Q: How does a small protein grip a beta sheet whose exposed face mixes aromatic and aliphatic side chains with hydroxyls and charges? That is the problem posed by this AA1-like domain-containing protein from Aplosporella prunicola CBS 121167.

The target sequence, possibly one domain of the protein, is: MFLTTILSTLALLPGSVLSAEFNFTDVYYWRRQNINNQEFQVWENNNPLSNETGAWCHVSFSDTLLNWPTDYIPCADSTSWDWYVVNWTHENFTFEIRHNFTDSSTQTFHQRFARFVETNYTECQTDLRGTTSCTFPSGVAEVYDEKITPLP

The starting minibinder, 78 residues long, is: MRRRRRYPYKSEAAARFAMAMIVRILIDDPDGFDPDDIFDYMGDLPIPPNVPPEIRARLEAAKRRYLRRKAAAERAAR

Predicted structure:
Amino acid sequence: MFLTTILSTLALLPGSVLSAEFNFTDVYYWRRQNINNQEFQVWENNNPLSNETGAWCHVSFSDTLLNWPTDYIPCADSTSWDWYVVNWTHENFTFEIRHNFTDSSTQTFHQRFARFVETNYTECQTDLRGTTSCTFPSGVAEVYDEKITPLP
Amino acid sequence: MRRRRRYPYKSEAAARFAMAMIVRILIDDPDGFDPDDIFDYMGDLPIPPNVPPEIRARLEAAKRRYLRRKAAAERAAR
């Protein structure tokens, strides 16, 4: 009798809802003088409602101004992906990614949230013009939250 | 190859987005970097609208220098 109640409680845990993840590829950083540029391609794994091509995301900021965006900005050529920088240091780069999409079958709008931490700038090269560029392995970030609202 | 993955060569929209962000940095810190660096790595991109006149003049001069270097390089390659 009480074992059925326990299974019902486990079914209500958000872990199964939070199994979605974003895949990050072509993670690239480059800088010259005091200007830093970070870019990547992002996809949502196993989401049939997602745009197949994902999105390209870019940020530029200054070492001296520390002027990265602190609230969501769109990824380039995307209406469904936006992101912002949580923190930057020479050792790591932390950002929030949001995937916004419509489910026409239920007439709902979805926002899925993930956080990604990029570490280890040691795989970098500097060219003859003084530009430092780094590429990083592909990464994954788990969706930690989802908001669902009705379409108007 | 890194070149095929390097911004701004992914798309024109991505390049324009990055240009706008970098120009904003120059507006906020006019002496913080050399505008010639923008065009050497971004290419021949349009300067965003509504840029302060002094900053626009510097960007236009840097773009003219870049285009002269590009034209000279193209002639030498023939």

A: It has to cover the greasy patches while giving partners to the polar groups it takes out of water. All structures and outcomes here are predictions from a structural model, plausible but not verified by measurement.

Q: What does I22M/M42E do to the starting binder?

A: Ile22, in the binder's first helix, only grazes target Asn37 and Ser60, and Met42, in its second helix, has no lasting contact. The pair is expected to enhance affinity and becomes the running best.

The binder shifts, with Met22 lying against target Trp30, Ile35 and Asn37, and binder Lys10 gaining a salt bridge to target Glu39. Methionine's longer reach may explain the gain, since binder Glu42 sits near the like charge of that same glutamate, but the two replacements are not separated here.

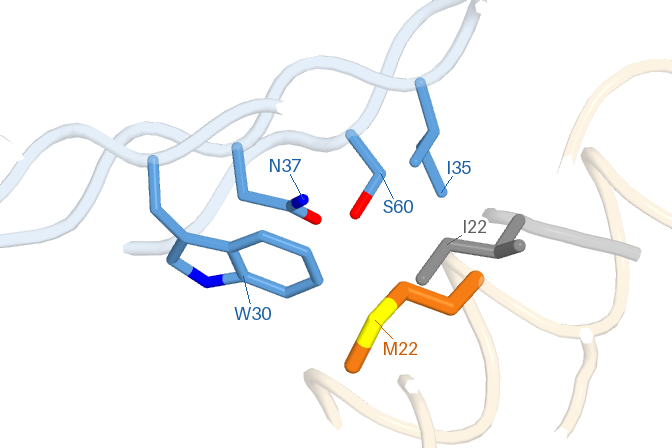
I22M is shown with the old side chain in gray, the new one in orange, and target Trp30, Ile35, Asn37 and Ser60 in blue. Each close-up shows one of several predicted models, with close polar atoms joined by dashes; the description keeps to bonds found in a majority of the models.

Q: What about D36E?

A: Asp36, in the binder's second helix, has no steady partner on the target. The predicted effect is positive, and this variant is now the running best. Glu36 just reaches target Arg129, so the extra methylene probably brings the negative charge closer to the positive one.

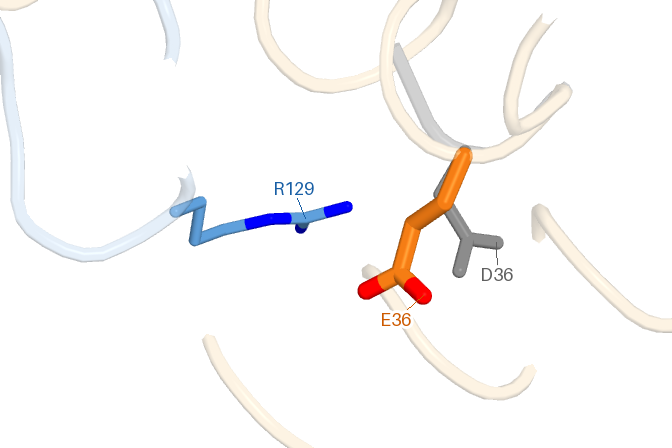
D36E is shown beside target Arg129.

Q: How does K10L fare?

A: Lys10, in the loop before the binder's first helix, pairs with target Glu39 and rests on target Trp56. Leucine is expected to hurt, so lysine stays. Leu10 still meets the tryptophan but cannot form the salt bridge, and a new hydrogen bond from binder Ser11 to target Asp77 apparently fails to compensate.

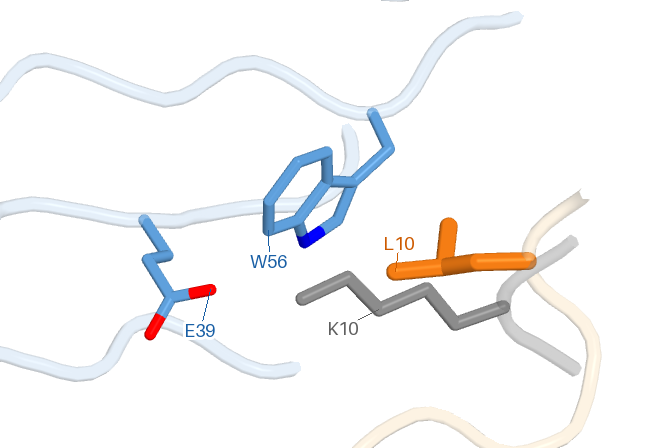
K10L is shown with target Glu39 and Trp56.

Q: What happens with D29N?

A: Asp29, in the loop after the binder's first helix, hydrogen-bonds to target Ser62 and Thr64 and lies against target Leu65. The replacement is expected to reduce affinity sharply and is dropped. Asn29 keeps the hydrogen bonds but loses the leucine contact. A charged carboxylate may accept those bonds more strongly than an amide, though the contacts alone hardly explain so large a loss.

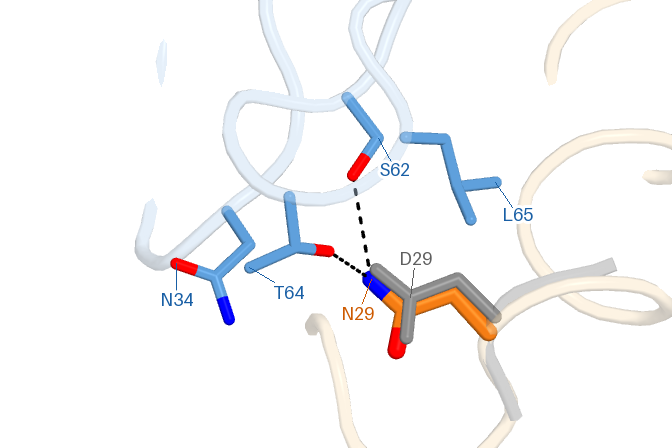
D29N is shown with target Asn34, Ser62, Thr64 and Leu65.

Q: And M22L/D34F?

A: Binder Met22 touches target Trp30, Ile35 and Asn37. Asp34, in a binder loop, forms salt bridges with target Arg32 and Arg129 and a backbone hydrogen bond to target Gln33. This variant is predicted to be deleterious and is not kept.

In a shifted pose, Leu22 meets target Ile35 and Ser60. Phe34 retains the backbone bond and leans on target Arg32 and Gln33, but the salt bridges are gone. Both the altered packing and the missing charge could contribute.

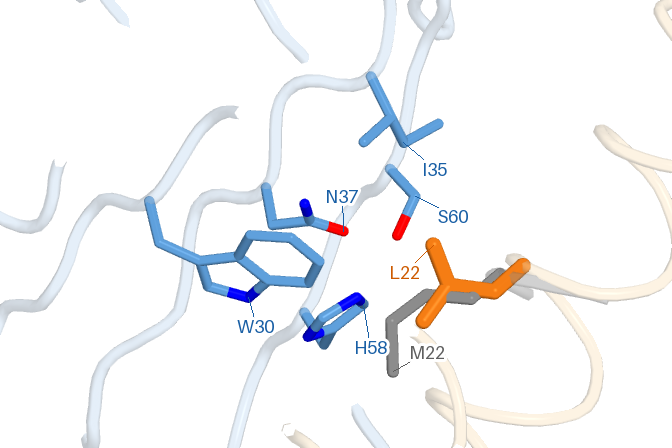
M22L is shown with target Trp30, Ile35, Asn37, His58 and Ser60.

Q: What comes of D29Q/D34S?

A: Binder Asp29 bonds to target Ser62 and Thr64, while binder Asp34 pairs with target Arg32 and Arg129. The predicted effect is strongly negative, leaving the running best unchanged. The binder cannot be placed reliably, so its new contacts are unknown. Removing both carboxylates may leave this loop poorly anchored.

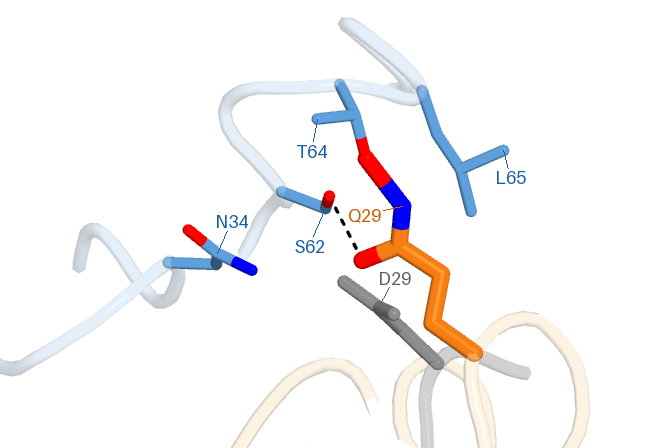
D29Q is shown with target Asn34, Ser62, Thr64 and Leu65.

Q: How about I25S/D29F/F33L?

A: Ile25, in the binder's first helix, sits against target Ile35, Ser60 and Phe61. Binder Asp29 engages target Ser62 and Thr64, and Phe33 in the same loop covers target Gln33 and Ile35. The combination is expected to hurt badly and is discarded.

The binder moves: Ser25 hydrogen-bonds to target Ser60, Phe29 lands on target Ile35, and Leu33 merely brushes target Arg32. The loop also loses its backbone bonds to target Gln33 and Asn34. Nonpolar packing and loop alignment seem to suffer together, with no single replacement clearly responsible.

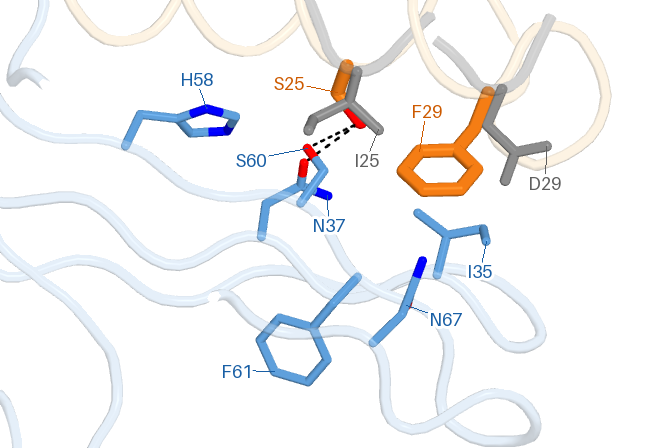
D29F and I25S are shown with the old binder laid onto the new pose, near target Ile35, Asn37, His58, Ser60, Phe61 and Asn67.

Q: What does M22L do alone?

A: Binder Met22 spans target Trp30, Ile35 and Asn37. Leucine is expected to reduce affinity, so methionine remains. Leu22 touches target Ile35 and Ser60, giving up the tryptophan and asparagine, and binder Tyr41 loses its hydrogen bond and packing with target Glu39. Like the original isoleucine, leucine is branched and probably too short to span this patch.

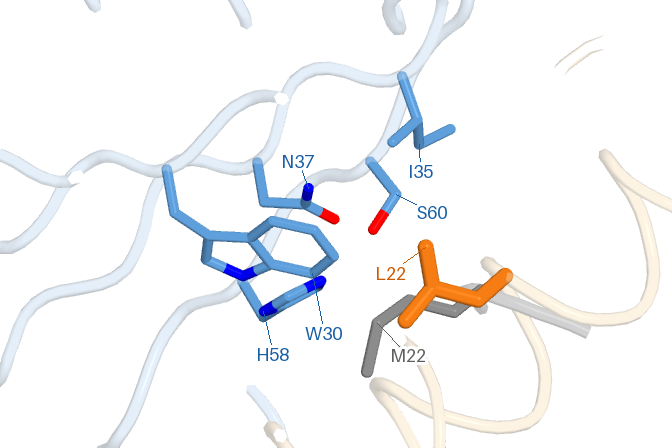
M22L is shown among target Trp30, Ile35, Asn37, His58 and Ser60.

Q: And D34W?

A: Binder Asp34 pairs with target Arg32 and Arg129 and has a backbone bond to target Gln33. Tryptophan is predicted to be highly deleterious and is not adopted. No dependable pose emerges. A bulky, neutral ring is presumably a poor substitute for a small anion beside two arginines.

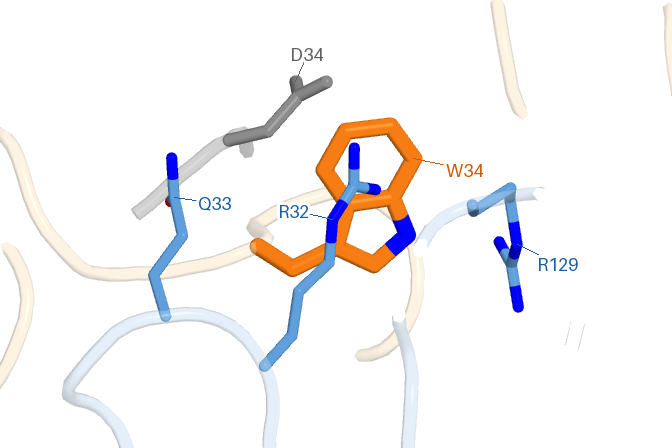
D34W is shown with target Arg32, Gln33 and Arg129.

Q: What is the effect of R6P?

A: Arg6, in the binder's opening loop, makes no consistent target contact. Proline is predicted to be neutral, and the running best keeps arginine. Pro6 only skims target Glu39 and Trp56, which suggests that little depends on this side chain.

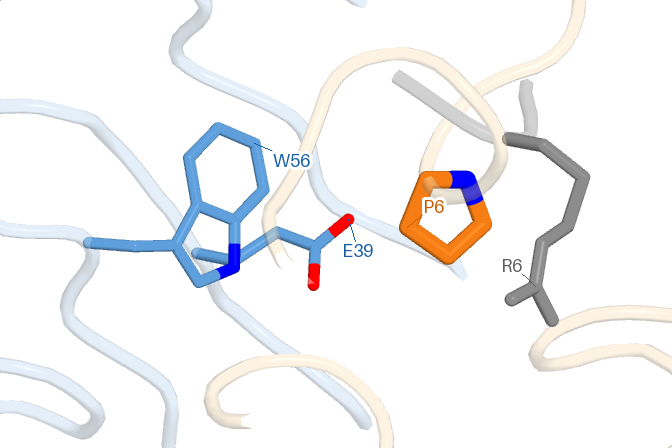
R6P is shown with the old binder laid onto the new pose, beside target Glu39 and Trp56.

Q: Where does Y7L/D29L lead?

A: Tyr7, in the binder's opening loop, rests on target Trp56, and binder Asp29 bonds to target Ser62 and Thr64. A large reduction in affinity is expected, so neither replacement is kept.

Leu7 preserves the tryptophan contact, while Leu29 touches target Thr64 and Leu65 without hydrogen bonding. Binder Lys10 also loses its salt bridge. Leaving the target hydroxyls unpartnered is a plausible cause, though Leu7 may share the blame.

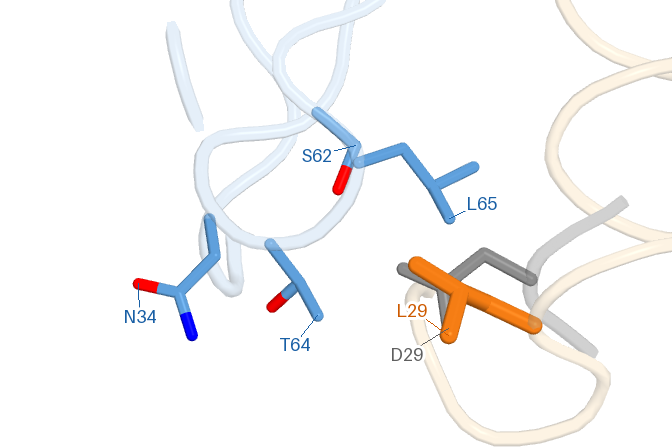
D29L is shown with target Asn34, Ser62, Thr64 and Leu65.

Q: What about M22V/I25H/D37W?

A: Binder Met22 and Ile25 cover the patch around target Ile35. Asp37, in the binder's second helix, touches target Trp30 and pairs with target Arg32 and Arg129. The predicted effect is severely negative, and the variant is set aside. Its placement is too uncertain to assign contacts, but a shorter side chain, a more polar one and a much bulkier one could together spoil the fit.

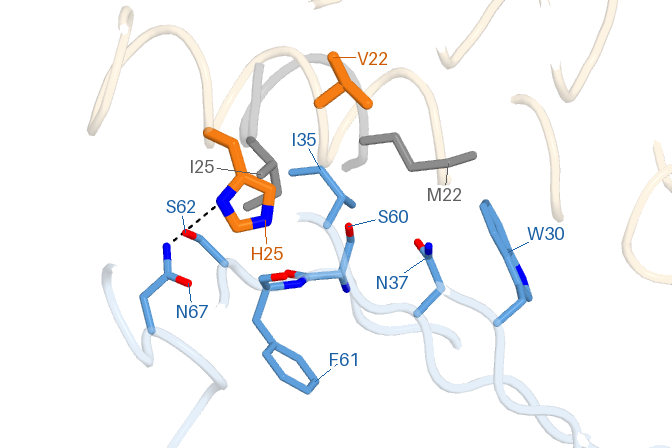
I25H and M22V are shown with target Trp30, Ile35, Asn37, Ser60, Phe61, Ser62 and Asn67.

Q: How does Y7A/F17H/D37S turn out?

A: Binder Tyr7 lies on target Trp56, and Phe17, in the binder's first helix, on target His58 and Ala76. Binder Asp37 has its salt bridges to target Arg32 and Arg129. Together the replacements are expected to help, and all three enter the running best.

Ala7 now meets target Gln41 and Trp43, and His17 retains only target Ala76. Ser37 stays against target Trp30 and hydrogen-bonds to target Arg32, while binder Arg69 comes alongside target Arg129. Smaller side chains may let the binder settle more comfortably, but the credit cannot be divided.

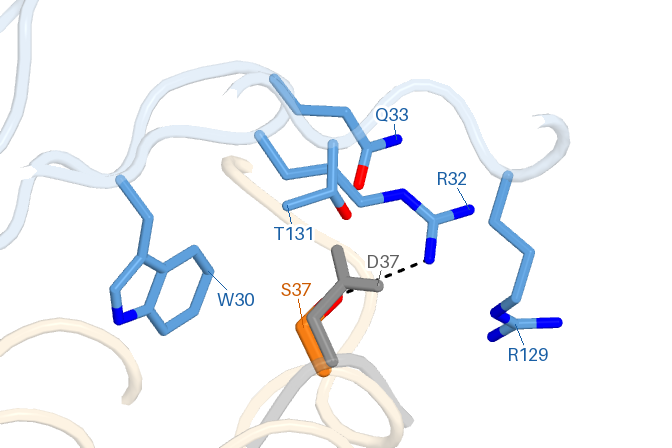
D37S is shown with target Trp30, Arg32, Gln33, Arg129 and Thr131.

Q: And D28K/G32R/S37A?

A: Asp28, ending the binder's first helix, lightly touches target Leu65 and Asn67. Gly32 in the following loop bonds backbone to backbone with target Asn34, and binder Ser37 bonds to target Arg32. This variant is predicted to be strongly deleterious and is not retained.

There is no trustworthy pose to inspect. Glycine may permit a loop shape that arginine resists, added positive charge may repel the target's arginines, and alanine lacks serine's hydroxyl.

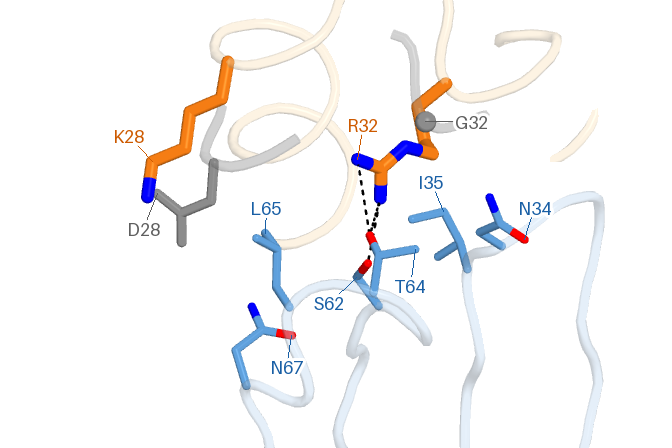
G32R and D28K are shown with target Asn34, Ile35, Ser62, Thr64, Leu65 and Asn67.

Q: What does R6P/A7Y/A14N do?

A: Binder Arg6 has no stable contact, binder Ala7 touches target Gln41 and Trp43, and Ala14, in the binder's first helix, sits on target Trp56. The set is expected to reduce affinity, so the running best stands.

The pose changes, with neither Pro6 nor Tyr7 holding a target contact, although Asn14 still meets target Trp56. Losing the packing of binder Ala7 may matter, but this variant does not isolate it.

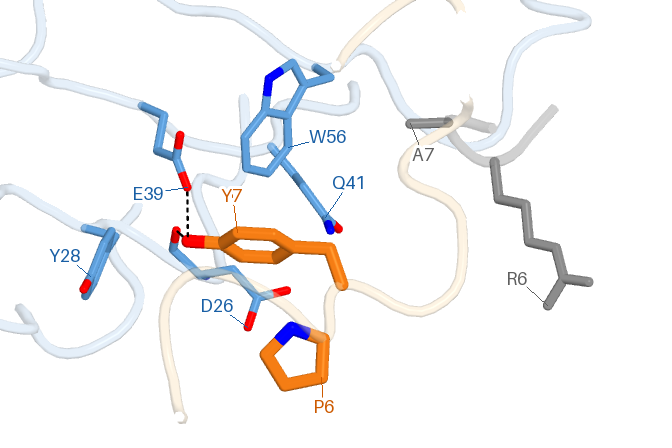
A7Y and R6P are shown with the old binder laid onto the new pose, near target Asp26, Tyr28, Glu39, Gln41 and Trp56.

Q: What happens with R6P/F33L/S37D?

A: Binder Arg6 has no regular partner, binder Phe33 covers target Gln33 and Ile35, and binder Ser37 engages target Trp30 and Arg32. These replacements are expected to hurt greatly and are left out.

As the binder shifts, Pro6 reaches target Tyr28 and Trp56, Leu33 keeps only target Ile35, and Asp37 regains its salt bridges. However, binder Gly32 loses its bond to target Asn34, and binder Glu36 its salt bridge to target Arg129. Both variants containing Leu33 lose that backbone bond, hinting that the phenyl ring supports the loop, though F33L never appears alone.

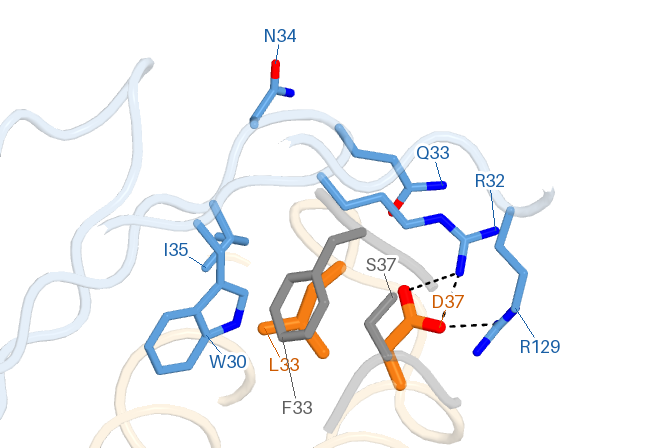
S37D and F33L are shown with target Trp30, Arg32, Gln33, Asn34, Ile35 and Arg129.

Q: Which design is best overall?

A: It carries Y7A/F17H/I22M/D36E/D37S/M42E. Its modelled interface is confident, and it is expected to have much greater affinity than the starting binder.

Its sequence is: MRRRRRAPYKSEAAARHAMAMMVRILIDDPDGFDPESIFDYEGDLPIPPNVPPEIRARLEAAKRRYLRRKAAAERAAR

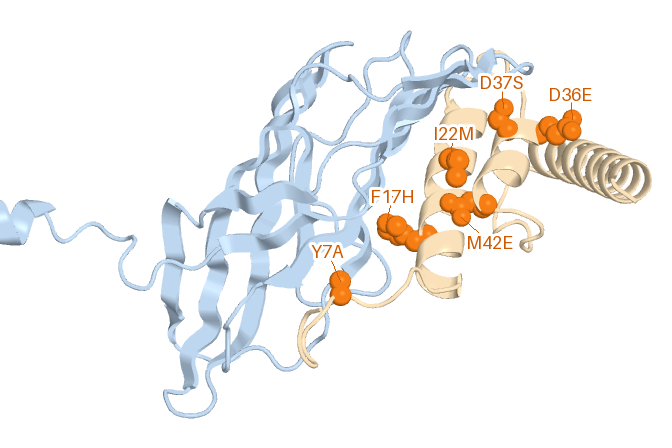
The whole final complex is shown with the target in pale blue, the binder in pale orange, and the side chains that differ from the start as orange spheres.

Q: What does this target want from a binder?

A: The predictions favor an acidic loop beside a nonpolar helix face. Single replacements give the clearest support to four binder residues: Asp29, a carboxylate for target Ser62 and Thr64; Asp34, another for target Arg32 and Arg129; Met22, a long, flexible chain across target Trp30, Ile35 and Asn37; and Lys10, a cation for target Glu39. They also favor glutamate over aspartate at binder position 36, within reach of target Arg129.

Less directly, they favor keeping binder Ile25 and Phe33 around target Ile35, with binder Gly32 for backbone pairing. Small residues at binder positions 7 and 37 do well in combination with His17, so not every available salt bridge appears necessary. The changes to avoid, by these predictions, are neutralizing the binder's Asp29 or Asp34, putting a shorter, branched residue at position 22, and giving up the charge at position 10.